An arginine projects from a loop of the target, a cyclic nucleotide-binding domain-containing protein from Euteleostomi, next to a helical surface that mixes hydrophobic and charged side chains. A three-helix minibinder of 71 residues was modelled against this site. Every structure and every effect on binding described here came from computation, with nothing measured.

Target sequence: MQFYNYRWARTRGVDSDLLFSDTPSCMKIELFARIAVNLMKKQRMFTHLSDTFLRHMSTKMKLKSYTPGEYLAMKGDIGTEMFLILHGKVSVKKFGADHKEVVEHLVPGNSYGTVFLIKRMSFPESVIAENYVDILTLSKDDFVEIGSFYPEVMSKLLKRAVHLYGY

Starting binder: SKSKYKRILKLLMNVEDLEDYAEVMELYNEIDYDFEDDEDFSPEEKKKKKKKNKKLEEKVLKKLEKIHAKQ

Predicted complex (target, then binder):
């Protein structure tokens, strides 16, 4: 019962058969946008930004899925996307003060790599799927494209990024 | 123009050096994109702000192009 309810809840948000078979295109876009916008509003980078901007960003987000043990990114890769976790659990491997490996976990509703959208940097750690993982991704290229239509939003966002990530 | 602003964003989002980024952001932050919502500005004042923004954007773009030439 819980597995079927979980799968039903998971697939209802991103079920391709429901999205393409009998739902009008405008309704499918609205459902996808609602899910993505709600997740983005939980991120400190995107709070209190215009709904129009966030909805525009949501139209460019892509669903990606990973099997257990698959790498989402390796340490040293240039960051070109941010990720929003929809389902599953992601491991982020770091080194602690004593040079021992410390594993952090990301769960649904968490994000990774918002800083990659605003500056060029590499992944400081590897990011690995612990189980079956679904994410929404937004590319830097799409972020720049969308941001070019919202200079007032981008100015607010860039000033906020300085505060969040430091000079 | 929108194409100039898009190029500014693309170059700005790909600066590698933190000191270069901070210098550009000081100049970028002089640009005022929020004046459209201010009811105290006349159409003529809004036109002057747009012209000032264009000049500032040209300065920002030139600085960014110089930074990327050395990267």
């Amino acid at each position: 019962m819980q597995f079927y309810n979980y799968r039903w809840a998971r697939t209802r948000g991103v079920d391709s058969d429901l999205l393409f078979s009998d739902t009008p295109s405008c309704m499918k876009i609205e459902l996808f946008a609602r899910i993505a916008v709600n997740l983005m509003k939980k991120q400190r980078m995107f709070t209190h930004l215009s709904d129009t901007f966030l909805r525009h960003m949501s139209t460019k987000m892509k669903l990606k899925s990973y099997t257990p043990g698959e790498y989402l990114a390796m340490k040293g890769d240039i960051g070109t996307e941010m990720f929003l976790i929809l389902h599953g659990k992601v491991s982020v491997k770091k080194f602690g003060a004593d040079h021992k490996e410390v594993v952090e976990h990301l769960v649904p509703g968490n994000s990774y790599g918002t800083v990659f959208l605003i500056k060029r940097m590499s992944f400081p750690e590897s990011v690995i799927a612990e189980n079956y993982v679904d994410i929404l991704t937004l590319s830097k290229d799409d972020f720049v494209e969308i941001g070019s239509f919202y200079p007032e939003v981008m100015s607010k966002l860039l000033k906020r990024a300085v505060h969040l990530y430091g000079y | 123009s929108k194409s100039k602003y898009k190029r500014i964003l693309k170059l700005l989002m790909n600066v590698e050096d933190l000191e270069d980024y901070a210098e550009v952001m000081e100049l970028y932050n002089e640009i005022d994109y929020d004046f459209e919502d201010d009811e105290d500005f006349s159409p003529e004042e809004k036109k002057k702000k747009k012209k000032k923004n264009k000049k500032l954007e040209e300065k920002v773009l030139k600085k960014l192009e110089k930074i990327h030439a050395k990267q």

The binder's first helix lay along the target from Phe149 to Ile118, the following loop met Arg120, and the second helix ran past Tyr167, Leu158 and Ser155. Mutations were always in the binder, and residues numbered above 71 belong to the target. Each trial was compared with the baseline, the best design up to that point.

The first trial changed Lys2 to Arg, which, per the model, probably enhanced recognition of the target. In the first helix, lysine had only rested against Phe149. Arginine kept that contact, formed a salt bridge with Glu145, and both packed against and hydrogen-bonded to Ser148. Its broad guanidinium group can serve several partners at once, which apparently outweighed the loss of a backbone hydrogen bond between Met13 and Arg120. Arg2 joined the baseline.

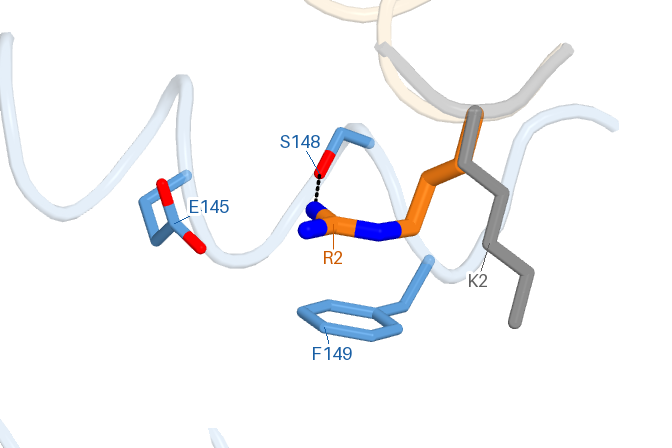
Lys2 to Arg beside Glu145, Ser148 and Phe149, with the old side chain gray, the new one orange and target residues blue. In every panel, a dashed line is a polar contact in that particular model; some don't hold up in repeat predictions, and the text doesn't count them.

Next came Tyr5 to Phe, which I'd call a predicted loser for binding. One turn along the helix, the ring still lay on Ser148 and Pro151 and now reached Met154, while Met13 recovered its backbone bond. The contacts did not explain the decline, since the missing hydroxyl had no evident partner. Tyr5 stayed.

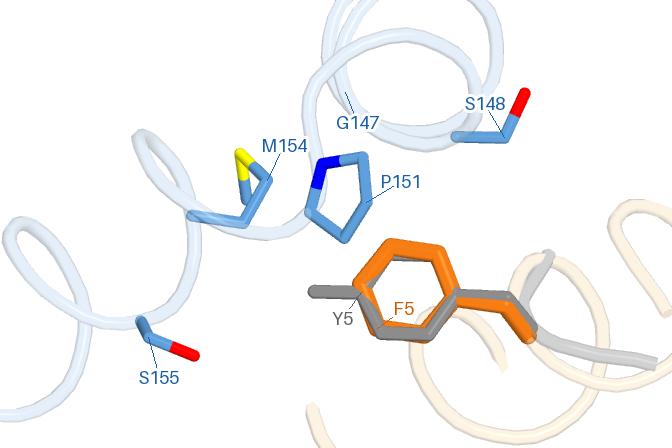
Tyr5 to Phe, with the target's Ser148, Pro151 and Met154.

With Tyr5 to Phe and Ala22 to Glu together, computed binding came out far weaker than for the baseline. Phe5 made the same contacts as in the previous trial. In the second helix, Ala22 had been clear of the target, and glutamate only grazed Tyr167. The comparison pointed to Glu22 for the extra loss, perhaps because it brought a charge to the interface without a partner.

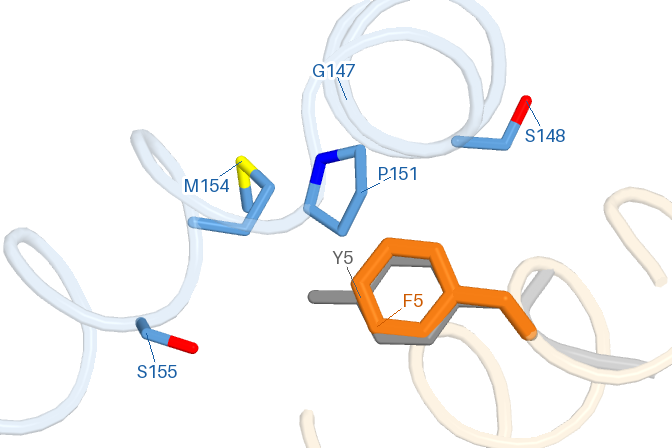
Tyr5 to Phe in the variant also carrying Ala22 to Glu, near Ser148, Pro151 and Met154.

Per the model, Tyr28 to Leu with Asn29 to Asp probably impaired recognition severely. From the second helix, Tyr28 had hydrogen-bonded to Ser155 and packed on it and Leu158, whereas the shorter leucine made no lasting contact. Asp29 added a salt bridge to the existing contact with Lys159, but the binder's Asp34 ended up near the like-charged Glu152. Lost aromatic packing and repulsion may both have contributed.

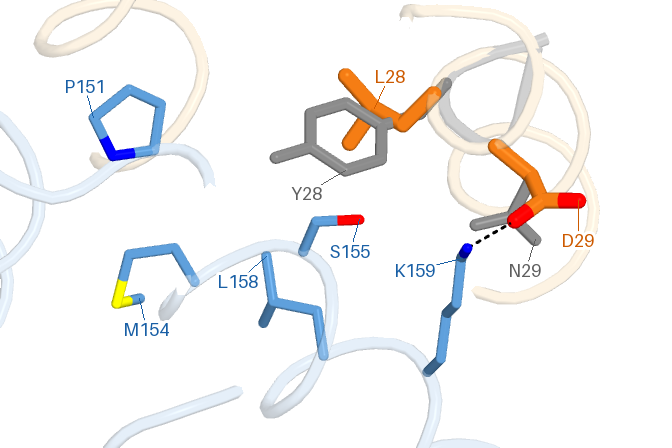
Tyr28 to Leu and Asn29 to Asp, facing Ser155, Leu158 and Lys159.

I'd call Tyr33 to Glu a heavy loser for predicted binding. From the loop after the second helix, tyrosine had covered Pro151 and Glu152. Glutamate merely brushed them and Ser155, and Tyr28 lost its packing on Ser155. Replacing a ring that suits proline's flat face with an acid beside Glu152 was a plausible cause.

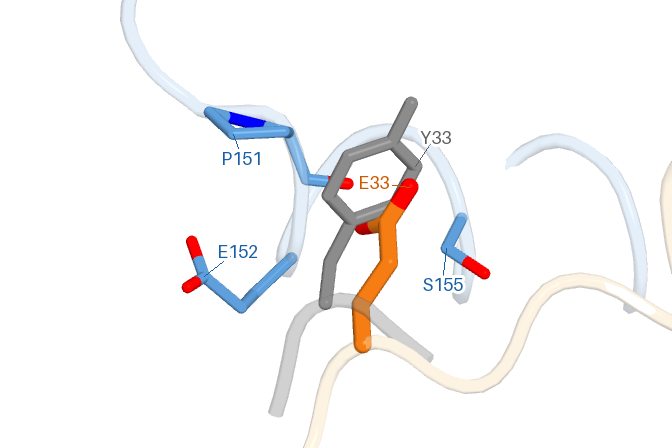
Tyr33 to Glu, with the target's Pro151, Glu152 and Ser155.

With Glu16 to Pro and His68 to Lys, modelled binding came out weaker. Glu16, in the first loop, had packed on Arg120 and formed a salt bridge with it, and proline did neither. Leu12 also left Leu158, and Tyr28 left Ser155. Position 68, in the third helix, had no stable target contact either way, making proline the likelier culprit, though it was not tested alone.

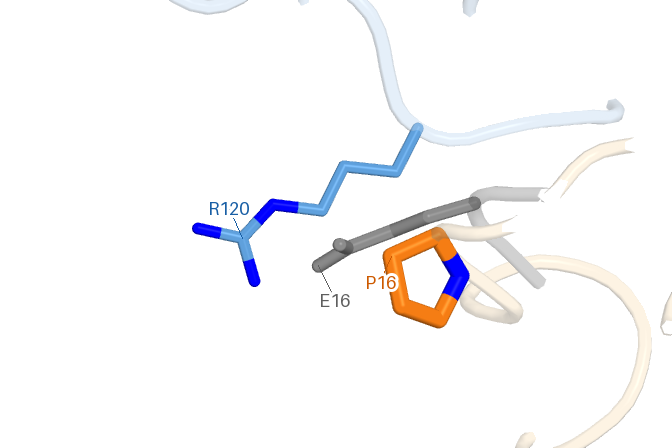
Glu16 to Pro beside the target's Arg120.

Per the model, Val15 to Thr with Leu18 to Glu probably improved recognition. Val15 had made no lasting contact from the first loop, but Thr15 formed a backbone-to-backbone hydrogen bond with Arg120. At the start of the second helix, Glu18 traded leucine's packing on Tyr167 for a salt bridge with Lys119. Met13 regained its backbone bond to Arg120, and Tyr21 packed on Ile118 and hydrogen-bonded to its backbone. The polar pair seemed to seat the binder better against this basic loop. Their shares could not be separated, and both entered the baseline.

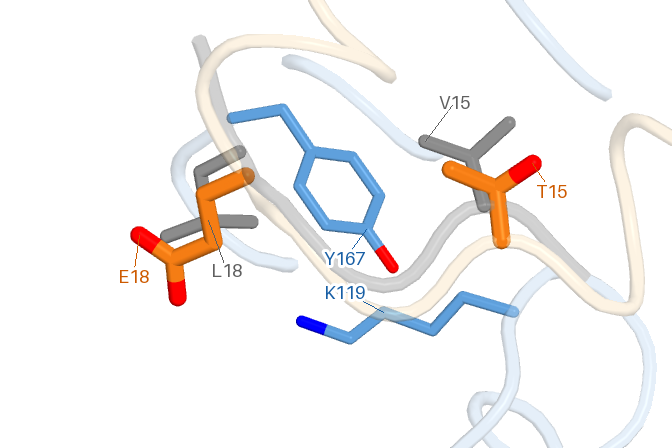
Leu18 to Glu and Val15 to Thr, with Lys119 and Tyr167.

I'd call Lys10 to Thr neutral for predicted binding. Both side chains only skimmed Val144 from the first helix, so little seemed to depend on this position. The baseline kept lysine.

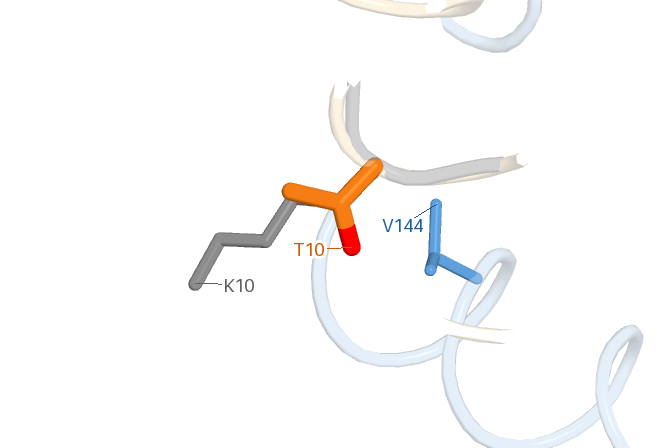
Lys10 to Thr near the target's Val144.

With Met13 to Leu, computed binding came out about equal to the baseline. Near the end of the first helix, leucine preserved the packing on Ile118 and Phe143 and the backbone hydrogen bond to Lys140. The bond to Arg120 disappeared, as did Leu12's contact with Leu158. Either hydrophobic side chain evidently suited this patch, and Met13 remained.

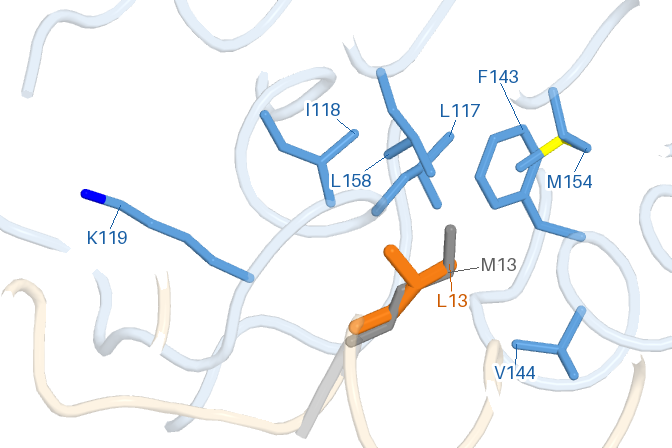
Met13 to Leu among Ile118, Phe143 and neighboring target residues.

Per the model, Tyr5 to Phe with Leu9 to Lys probably damaged recognition badly. The binder could no longer be placed reliably, so there were no new contacts to interpret. Leu9 had sat in the middle of the first helix's binding face, against Gly147 and Met154. Because Phe5 alone had preserved docking in an earlier baseline, burying a charge at position 9 was the likelier problem.

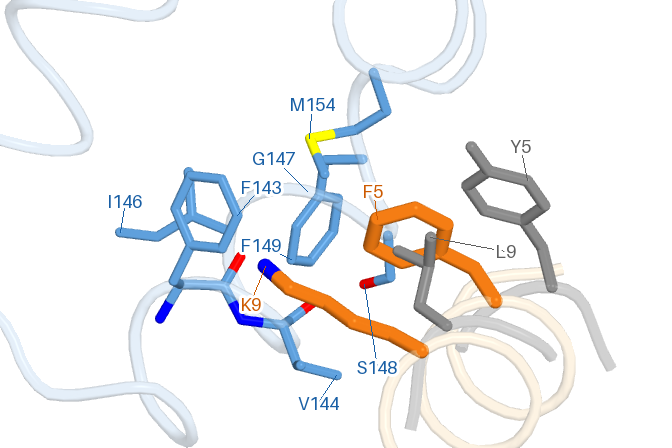
Leu9 to Lys and Tyr5 to Phe, laid onto the earlier pose near Gly147, Ser148 and Met154.

I'd call Tyr21 to Trp with Tyr33 to Leu a substantial loser for modelled binding. Trp21 kept tyrosine's contacts with Ile118 and Lys119 but lost Tyr167, while Leu33 still packed on Pro151 and Glu152. Elsewhere some packing appeared, but Leu12 left Leu158, and Met13 and Tyr28 each lost a hydrogen bond. A larger ring at one end and a smaller side chain at the other may have shifted the fit, but neither could be singled out.

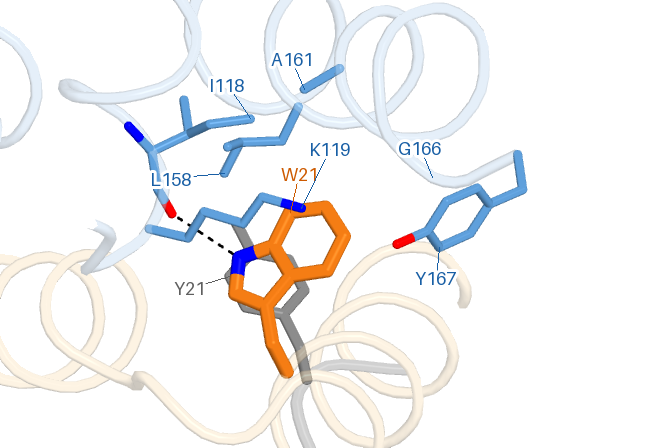
Tyr21 to Trp, with the target's Ile118, Lys119 and Tyr167.

With Arg2 to Glu and Tyr28 to Val, predicted binding came out far weaker. The binder docked differently, with Glu2 meeting the target's Arg34 and Asn38, and Val28 lying on the target's Leu31 and Phe32. Reversing the charge facing Glu145 while removing the ring on Ser155 and Leu158 probably left too little to hold the original pose.

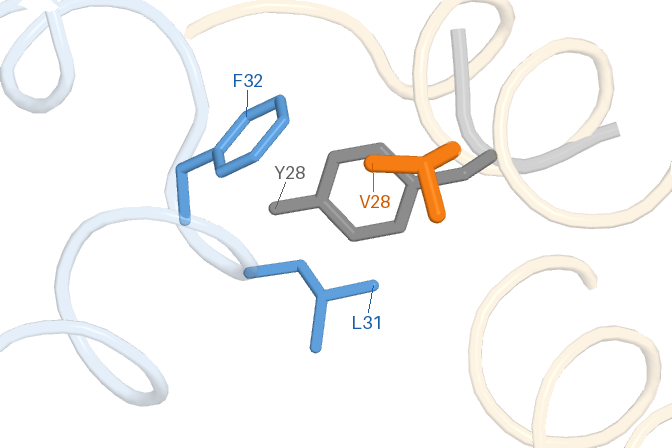
Tyr28 to Val near the target's Leu31 and Phe32, with the old binder laid onto the new pose.

Per the model, Leu9 to His probably impaired recognition sharply. Histidine kept leucine's contacts with Gly147 and Met154, added packing on Val144 and Ser148, and hydrogen-bonded to both their backbones. However, Arg2 lost its hold on Glu145 and Ser148. The polar ring may have nudged the helix out of place, a reminder that additional local contacts need not improve the whole interface.

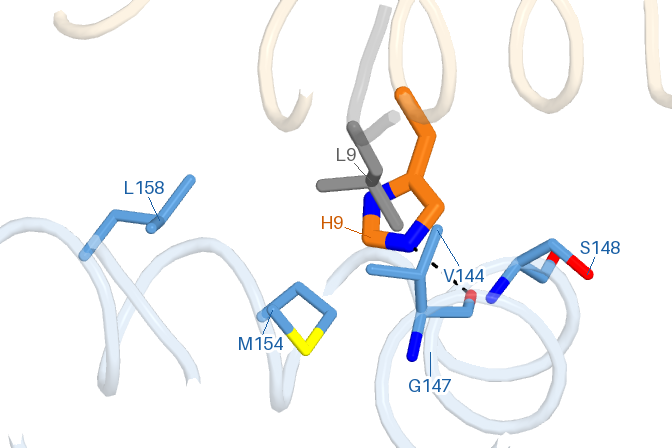
Leu9 to His among Val144, Gly147, Ser148 and Met154.

I'd call Met13 to Trp with Glu18 to Asp neutral for computed binding. Tryptophan left Phe143, spread over Leu117 through Arg120 and Lys140, and hydrogen-bonded to the backbone of Phe116. Asp18 kept the Lys119 salt bridge and touched Tyr167. Thr15 and Glu16 gained backbone bonds to Lys119, but Thr15 lost its bond to Arg120 and Tyr21 its packing on Ile118. Gains and losses seemed to cancel, and the baseline stood.

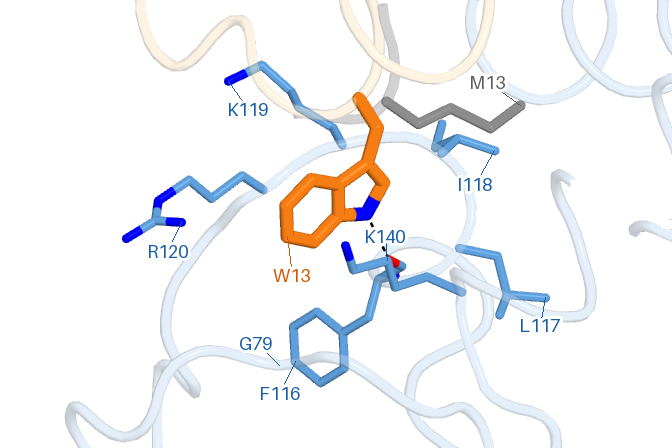
Met13 to Trp, with Phe116 through Arg120 and Lys140.

With Glu16 to Met, modelled binding came out far weaker, and no dependable docking emerged. In this baseline Glu16 had packed against Arg120 without a salt bridge, so that contact alone hardly explained the collapse. Its negative charge may still have complemented the basic loop, as neither methionine nor proline could.

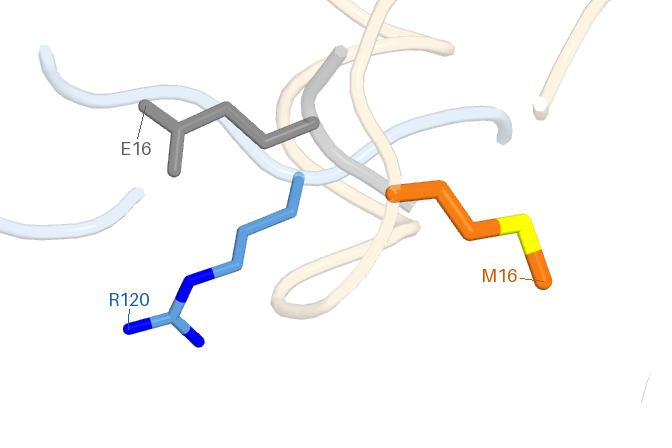
Glu16 to Met, laid onto the earlier pose beside Arg120.

Per the model, Tyr5 to Ser with Met13 to Gln probably reduced recognition. Serine scarcely reached Ser148 and Pro151, which the ring had covered. Glutamine kept Ile118 and added hydrogen bonds to the backbones of Leu117 and Lys140, but left Phe143, and Tyr28 lost its bond to Ser155. Given the earlier tolerance at position 13, losing Tyr5 was the stronger suspect, although glutamine's polarity could also have cost something.

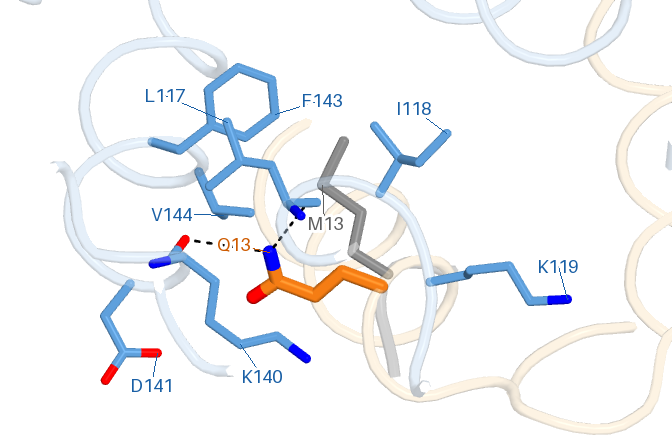
Met13 to Gln near Leu117, Ile118, Lys140 and Phe143.

I'd call Asn29 to Leu neutral for predicted binding. Leucine kept the contact with Lys159 and added Leu158, while Leu12 lost Leu158 and Tyr28 lost Ser155. Packing seemed merely to be redistributed, and Asn29 stayed. The result also suggested that Tyr28's hydrogen bond was not indispensable.

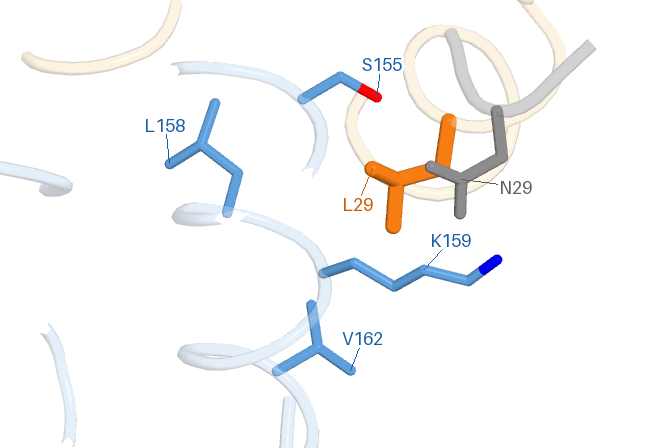
Asn29 to Leu, with the target's Ser155, Leu158 and Lys159.

The best design overall carried Lys2 to Arg, Val15 to Thr and Leu18 to Glu. It was predicted to bind far better than the starting binder, with a confidently modelled interface.

Final binder: SRSKYKRILKLLMNTEDEEDYAEVMELYNEIDYDFEDDEDFSPEEKKKKKKKNKKLEEKVLKKLEKIHAKQ

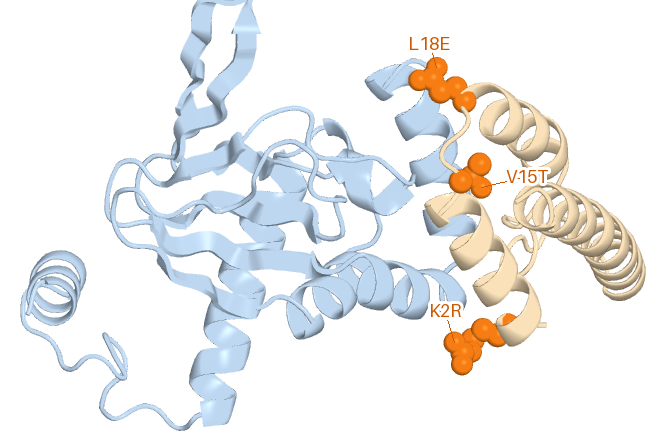
The final complex, with the target pale blue, the binder pale orange and side chains that differ from the start as orange spheres.

For this target, the predictions favored a hydrophobic center with complementary charges at either end. On the binder's first helix, that meant arginine at position 2 facing Glu145 and Ser148, tyrosine at 5 over Pro151, and leucine at 9 against Gly147 and Met154. Position 13 accepted methionine or leucine on Ile118 and Phe143, and tryptophan alongside Asp18. At the Lys119 and Arg120 loop, the preferred combination was Thr15, Glu16 and an acid at 18. Tyrosines at 21, 28 and 33 were best retained, though only position 33 was tested alone, while positions 10 and 29 tolerated the single changes tried. The predictions argued against polar or charged side chains at 9, acids at 22 or 33, losing the acid at 16, and shrinking the aromatic side chains that spanned the site.